Mutating an antibody Fv against a DUF497-containing protein

The target, a protein containing DUF497: MGILGVRYFMPIEFDAVKNAINVAKHGVDFKVVDAFEWDTAVVVEDTRREYGETRLIALGYIGDRLHVLAFTIRDGNIRPISLRKANSREIRRYAEA

The starting Fv: VH: QVQLVQSGAEVKKPGASVKVSCKASGYSYNINVMNWMRQAPGQGLEWMGWIYAIIGKYKYADKFQGRVTFTLDTSISTAYMELSRLRSDDTAVYYCARFRPSEGALAYWGQGTLVTVSS VL: DVVMTQSPLSLPVTLGQPASISCRSSQSLLDRRGNLLLHWYLQKPGQSPQLLIYKASNRASGVPDRFSGSGSGTDFTLKISRVEAEDVGVYYCMQSLQWPLTFGQGTKLEIK

Predicted complex (target, then binder):
Amino acid sequence: MGILGVRYFMPIEFDAVKNAINVAKHGVDFKVVDAFEWDTAVVVEDTRREYGETRLIALGYIGDRLHVLAFTIRDGNIRPISLRKANSREIRRYAEA
Amino acid sequence: QVQLVQSGAEVKKPGASVKVSCKASGYSYNINVMNWMRQAPGQGLEWMGWIYAIIGKYKYADKFQGRVTFTLDTSISTAYMELSRLRSDDTAVYYCARFRPSEGALAYWGQGTLVTVSS
Amino acid sequence: DVVMTQSPLSLPVTLGQPASISCRSSQSLLDRRGNLLLHWYLQKPGQSPQLLIYKASNRASGVPDRFSGSGSGTDFTLKISRVEAEDVGVYYCMQSLQWPLTFGQGTKLEIK
Repeated sequence: MGILGVRYFMPIEFDAVKNAINVAKHGVDFKVVDAFEWDTAVVVEDTRREYGETRLIALGYIGDRLHVLAFTIRDGNIRPISLRKANSREIRRYAEA
Repeated sequence: QVQLVQSGAEVKKPGASVKVSCKASGYSYNINVMNWMRQAPGQGLEWMGWIYAIIGKYKYADKFQGRVTFTLDTSISTAYMELSRLRSDDTAVYYCARFRPSEGALAYWGQGTLVTVSS
Repeated sequence: DVVMTQSPLSLPVTLGQPASISCRSSQSLLDRRGNLLLHWYLQKPGQSPQLLIYKASNRASGVPDRFSGSGSGTDFTLKISRVEAEDVGVYYCMQSLQWPLTFGQGTKLEIK
């Protein structure tokens, strides 16, 4: 799927309660991160706050739709924090990367 | 804009190692996979592998497994490719390159680093 | 691995005339979003490769409109409508559908 199947190299792991919150808030299930296209993603470190651990923000495709994934990496696993569809400003940022 | 600037040419003897650097400038360093390619004189392009530094993953082409190591120094935005146990047929120009995400293609290339392996 | 086969490998062309380069892949380069993950590069003498066409038919920024790409599935064509002196170099097709990234053998375009 796409250029790089990062999910082969870094499985996802998430808390069911956090997933339910994300579904309620954004209508997106964390399970779809398995199809996230990492090869063409724009990934930056989230330095807006002091989190005590490294937090990352990825703009990338799931299917035909650009998404914004906030996540961390623990013990070799991608741990989603939030996942939502990208807005028009984020789509423009991605196109200009 | 994104620029990839590589270290200078190297001359090495068989059995030695070489470490080529690739310094990214602009705001897009290490956004995605950094690829390494090489091109022997008068030959085509050969993919050596990738490092996806921001997520801590890498892959080496089978041909180079066991001889190549990719690393990144984030403090100076510099990726490295180290190739060990050099042979004369490792003489090539080595390139770093990365994708432009929206195009899905290797759009950003370093200028190349000539590594000559001879006795 | 996806094998990429270019033809011709040597292409002498008269200035101002059209040129056409073929690339064939050993399997379909269509991704699940409908993109053809086939790209064309020009390596001018003494330079690193530069992207000309991405996703089979899209010109990269700054690439003149005399360059065009087409294709479907496994057969792809790069066309230059009127060859100029600055077009001299080696042209490569490259697939990005799966690892390893693979390139065609190259087509050396020369002015005769």

The site combines a hydrophobic strand (Val42 to Val44), a loop carrying Glu37, Trp38 and Asp39, and a helix end at Tyr94 and Ala95. Binder residues are marked HC (heavy chain) or LC (light chain) and numbered sequentially along each; unmarked residues are the target's. Every structure and outcome here comes from computation, not experiment. Each round mutates the template, the best design so far.

HC Arg100, in CDR-H3, grazes Ala95 and Ala97. Is HC R100N neutral for binding?

Prediction: No, it is strongly detrimental, and no reliable pose emerges. Asparagine may be too small here, though such light contacts hardly explain the loss.

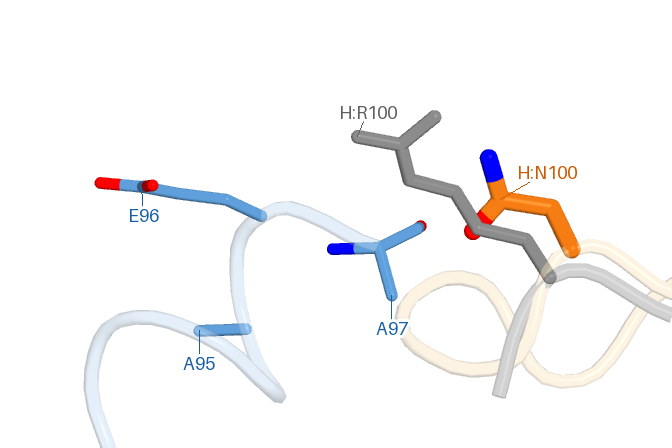
HC R100N, with the old side chain gray, the new one orange, and target Ala95, Glu96 and Ala97 blue. Only one of the repeated predictions is pictured each time, with dashes for its possible hydrogen bonds; a bond that most other predictions lack is treated as absent in the text.

In CDR-H1, HC Asn30 brushes Val43, while HC Ile31 rests against Val42 and Val43. Is the binder improved by HC N30T with HC I31L?

Prediction: It appears not; little changes. HC Thr30 finds no lasting contact and HC Leu31 covers Val43 and Val44, probably trading one hydrophobic contact for another.

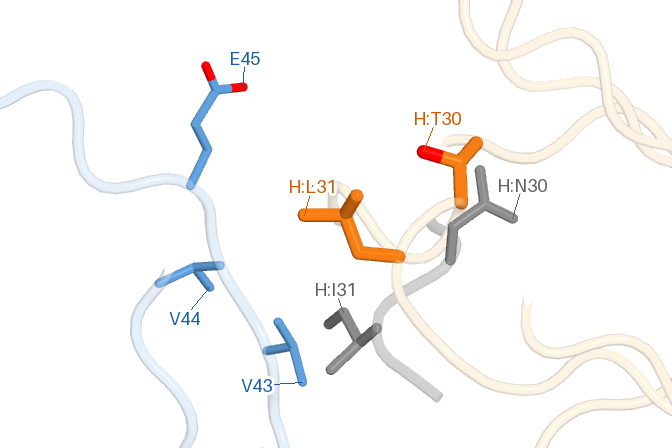
HC N30T and I31L near Val43, Val44 and Glu45, with the old binder overlaid on the new pose.

HC Asn32, also in CDR-H1, just reaches Ala41. What is your verdict on HC N32Y: tighter, looser or the same binding?

Prediction: About the same. The pose shifts and the ring only skims Glu45, apparently burying little.

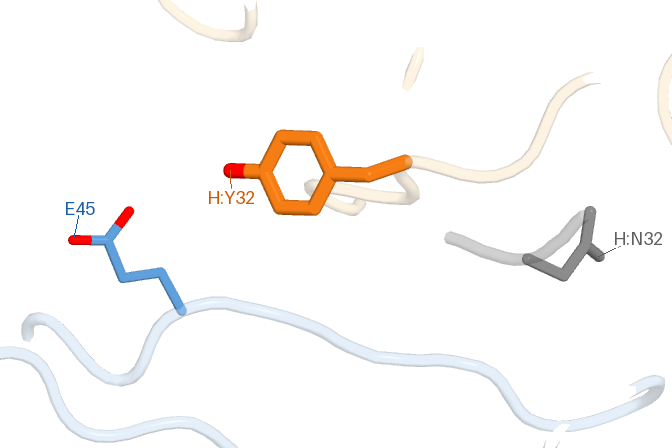
HC N32Y near Glu45, with the old binder overlaid on the new pose.

Return to HC Arg100, at the edge of Ala95 and Ala97. Does the Fv bind better with HC R100W?

Prediction: No, about the same. Tryptophan hydrogen-bonds to the Ala95 backbone and leans on Ala97, but HC Ser102 and HC Pro101 give up those same contacts, so the changes plausibly cancel.

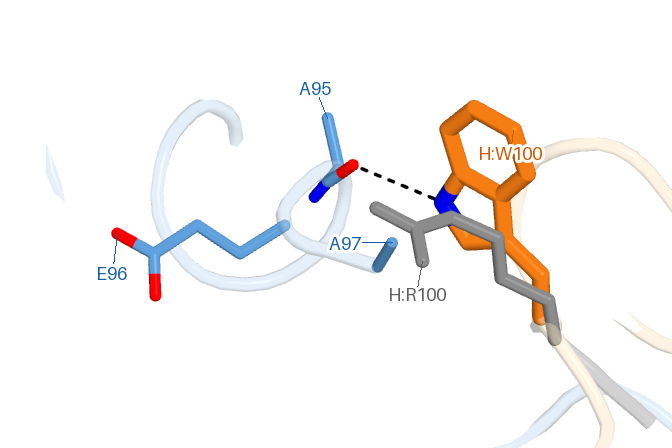
HC R100W beside Ala95, Glu96 and Ala97.

HC Ser102, in CDR-H3, lies against Tyr94 and Ala95 and hydrogen-bonds to the latter's backbone; HC Asn30 brushes Val43. Is HC S102A with HC N30T a neutral change?

Prediction: No, it is beneficial, and both enter the template. HC Ala102 keeps the packing without the hydrogen bond, and HC Thr30 meets Val42. Less polar side chains may suit these surfaces, but neither mutation is tested alone.

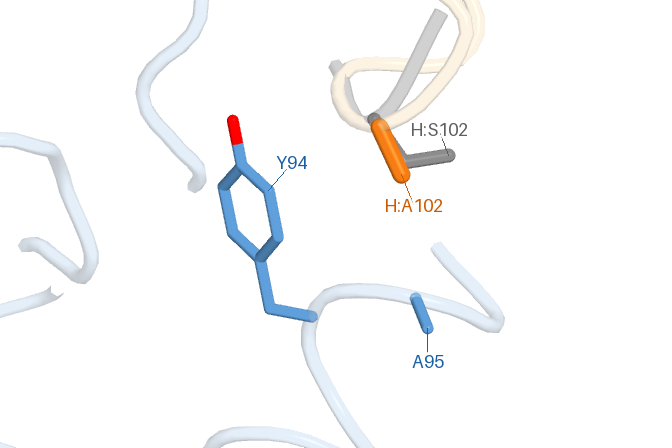
HC S102A beside Tyr94 and Ala95.

LC Trp99, in CDR-L3, sits against Leu4. Is the binder improved by LC W99Y?

Prediction: It appears so, and the mutation is kept. In a shifted pose, tyrosine contacts Gly5, Val6 and Asp39 and hydrogen-bonds to that aspartate, while HC Trp50 gains Val6 and Phe9. A hydroxyl is a good partner for a carboxylate, which likely helps.

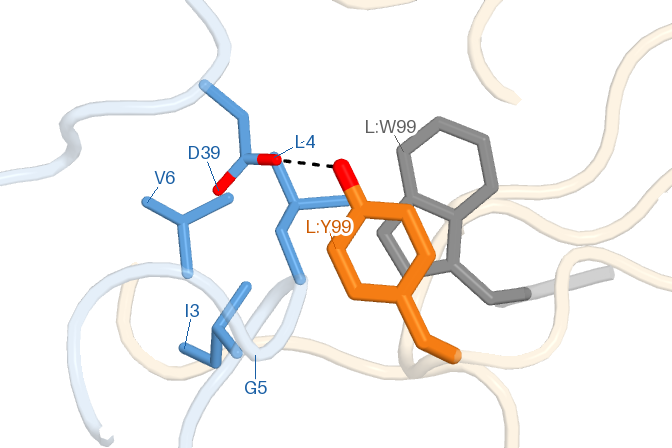
LC W99Y with Leu4, Gly5, Val6 and Asp39.

In CDR-H2, HC Trp50 covers Val6 and Phe9, and HC Tyr52 touches Val6, Trp38 and Val43, hydrogen-bonding to the Trp38 backbone. LC Arg33, in CDR-L1, forms a salt bridge with Glu37 and contacts Tyr61 and Gly63. Tighter, looser or the same with HC W50L, HC Y52H and LC R33Q?

Prediction: Looser. HC His52 keeps the backbone bond, but HC Leu50 scarcely reaches the target, and LC Gln33 bonds to the Gly63 backbone without the salt bridge. Lost aromatic surface and lost charge could both contribute.

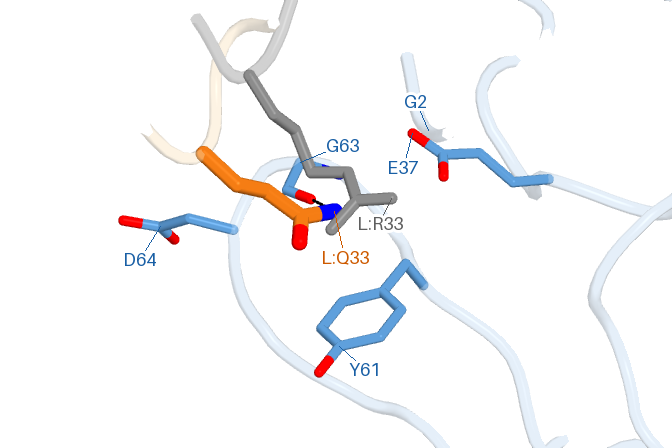
LC R33Q among Glu37, Tyr61, Gly63 and Asp64.

HC Val33, in CDR-H1, makes glancing contact with Asp39. Does the Fv bind better with HC V33F?

Prediction: Yes, better, and the template takes it. The ring settles on Val6 and Asp39, probably filling space that valine leaves empty. Nearby, HC Asn32 replaces HC Ile31 in bonding to the Val43 backbone.

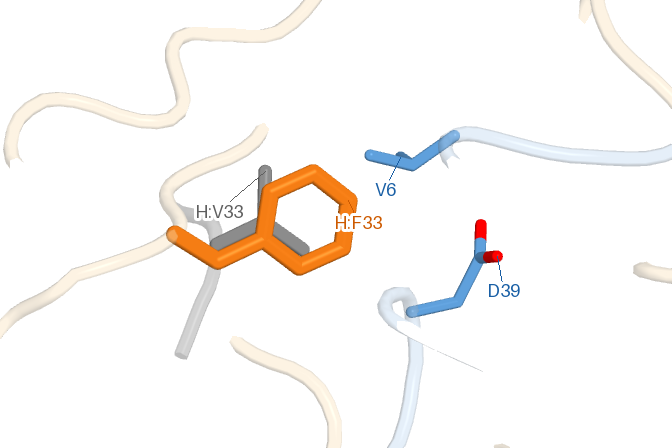
HC V33F with Val6 and Asp39.

HC Tyr52 now touches Val6, Met10 and Trp38 and retains its backbone bond, while HC Phe99, in CDR-H3, grazes Asp39. Is HC Y52F with HC F99M neutral?

Prediction: No, it is detrimental. HC Met99 still only grazes Asp39, and HC Phe52 contacts Trp38 and Val43 with no hydrogen bond. The pose moves, and HC Phe33 and HC Trp50 lose Val6, which may add to the cost.

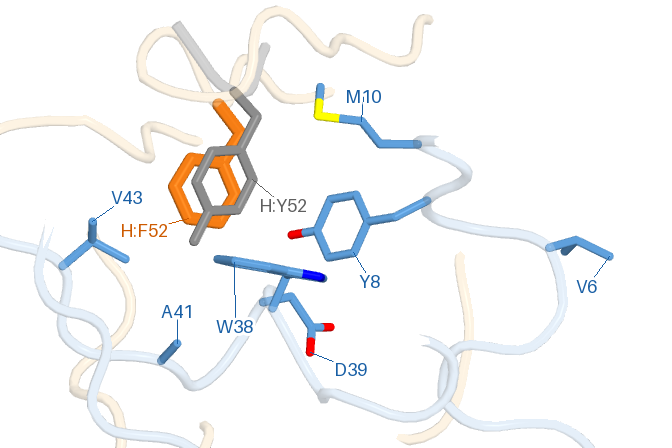
HC Y52F with Val6, Met10, Trp38 and Val43.

HC Phe33 rests on Val6 and Asp39, and LC Arg33 forms its salt bridge with Glu37 beside Tyr61 and Gly63. Is the binder improved by HC F33N with LC R33H?

Prediction: It appears not; binding becomes far weaker. In a shifted pose, HC Asn33 holds no stable contact, and LC His33 offers Glu37 a hydrogen bond in place of the salt bridge. Either loss could be responsible.

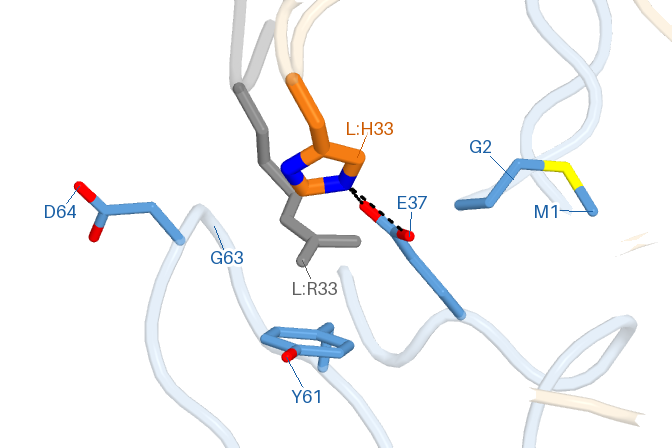
LC R33H among Glu37, Tyr61, Gly63 and Asp64.

Go back to HC Tyr52, which touches Val6, Met10 and Trp38 and bonds to the Trp38 backbone. What is your verdict on HC Y52F alone: tighter, looser or the same?

Prediction: Looser. The ring again lies on Trp38 and Val43 with no hydrogen bond, and HC Phe33 and HC Trp50 again lose Val6 as the binder moves. The hydroxyl seems to steady this template's pose.

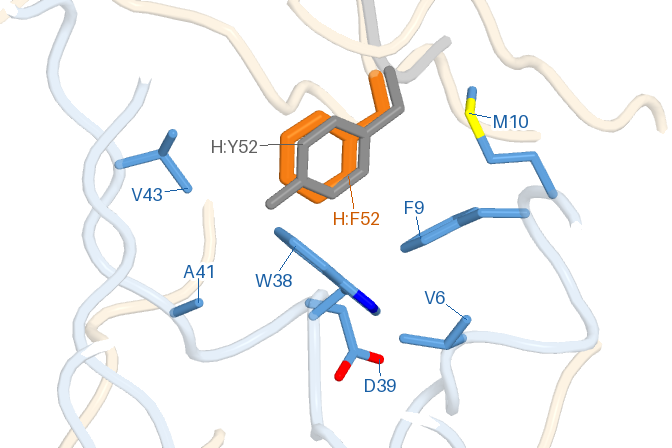
HC Y52F with Val6, Phe9, Met10, Trp38 and Val43.

HC Glu103 (CDR-H3) and LC Leu36 (CDR-L1) have no consistent target contact; HC Tyr52 still holds Val6, Met10 and Trp38. Does the Fv bind better with HC Y52F, HC E103Y and LC L36S?

Prediction: Yes, better, and all three are carried forward. In a new pose, HC Phe52 lies on Met10 and Trp38, HC Phe33 gains Trp38, HC Trp50 gains Tyr8 and HC Phe99 gains Asp39. HC Tyr103 and LC Ser36 stay off the target, so one or both presumably act indirectly.

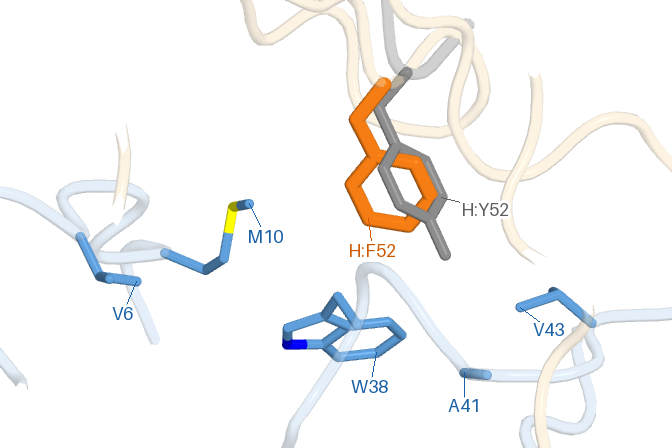
HC Y52F with Val6, Met10, Trp38 and Val43.

HC Phe52 contacts Met10 and Trp38, and HC Gly104, in CDR-H3, skims Thr40. Is HC F52H with HC G104R neutral?

Prediction: Yes, roughly neutral, so the template stands. HC His52 bonds to the Trp38 backbone and HC Arg104 forms a salt bridge with Asp39. Packing lost elsewhere, at Trp38, Tyr8 and Ile73, may offset these gains.

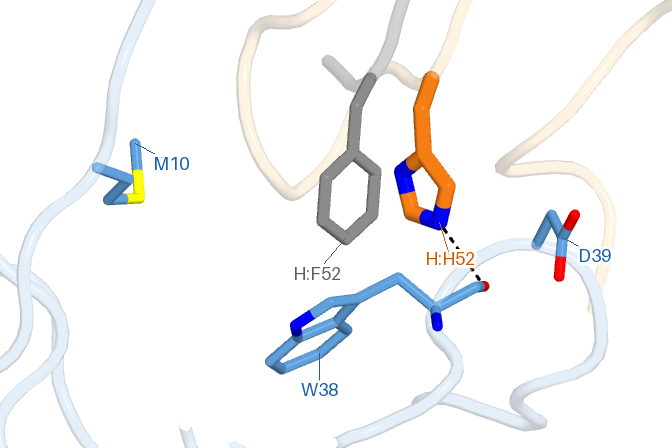
HC F52H with Met10, Trp38 and Asp39.

HC Phe33 now sits against Trp38 and Asp39. Is the binder improved by HC F33Y?

Prediction: It appears not; binding worsens sharply. The pose shifts and tyrosine keeps no firm contact, suggesting there is no room or partner for its hydroxyl.

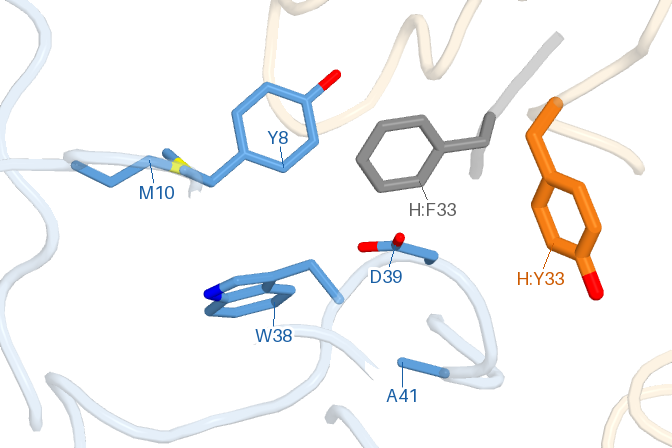
HC F33Y with Tyr8, Met10, Trp38 and Asp39.

HC Pro101, in CDR-H3, nestles among Thr40, Val42, Tyr94 and Ala97, its backbone hydrogen-bonded to Tyr94. Tighter, looser or the same with HC P101Y?

Prediction: Much looser, with no dependable pose. Proline probably both shapes the loop and fits a hollow too small for tyrosine.

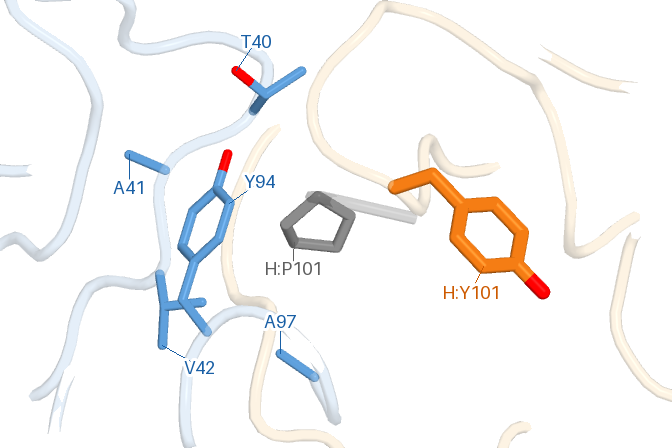
HC P101Y, overlaid on the template's pose, with Thr40, Val42, Tyr94 and Ala97.

HC Phe52 lies against Met10 and Trp38. Does the Fv bind better with HC F52W?

Prediction: No, worse. Tryptophan contacts Trp38 and Val43, and its bulk seems to displace the binder, which loses packing at Tyr8, Ile78 and Asp39.

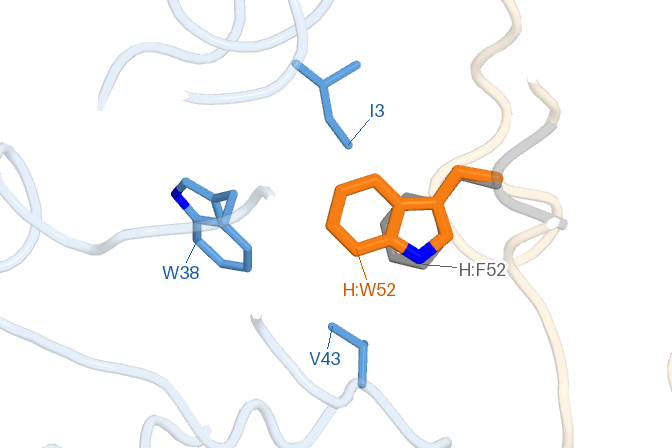
HC F52W near Ile3, Trp38 and Val43, with the old binder overlaid on the new pose.

The best design, predicted to bind far better than the start, carries HC N30T, V33F, Y52F, S102A and E103Y with LC L36S and W99Y: VH: QVQLVQSGAEVKKPGASVKVSCKASGYSYTINFMNWMRQAPGQGLEWMGWIFAIIGKYKYADKFQGRVTFTLDTSISTAYMELSRLRSDDTAVYYCARFRPAYGALAYWGQGTLVTVSS VL: DVVMTQSPLSLPVTLGQPASISCRSSQSLLDRRGNSLLHWYLQKPGQSPQLLIYKASNRASGVPDRFSGSGSGTDFTLKISRVEAEDVGVYYCMQSLQYPLTFGQGTKLEIK

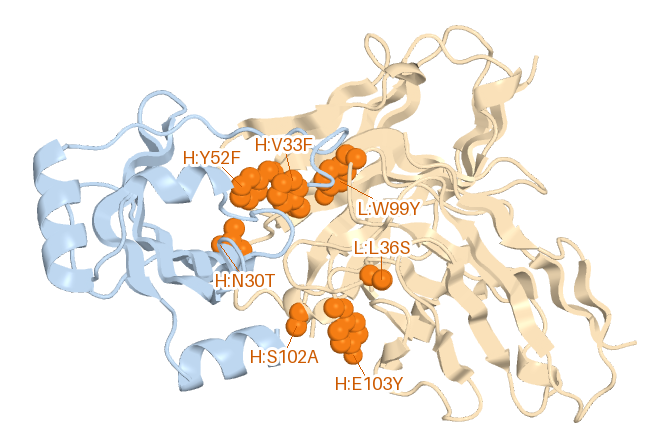
The final complex, with the target pale blue, the binder pale orange and the mutated side chains as orange spheres.

So what does this target want? The predictions favor an aromatic cluster of HC Phe33, HC Trp50 and HC Phe52 over Tyr8, Met10 and Trp38, with hydrophobic HC Ile55 reaching Ile73 and Ile78. They favor compact HC Pro101 and HC Ala102 against Tyr94, a hydrogen-bonding LC Tyr99 at Asp39, and probably a positive LC Arg33 at Glu37.

They disfavor a polar group at HC position 33, tyrosine in place of HC Pro101, asparagine at HC position 100 and tryptophan at HC position 52. Whether that last position does better with tyrosine or phenylalanine appears to depend on the surrounding mutations, so each new contact is best weighed against the packing it displaces.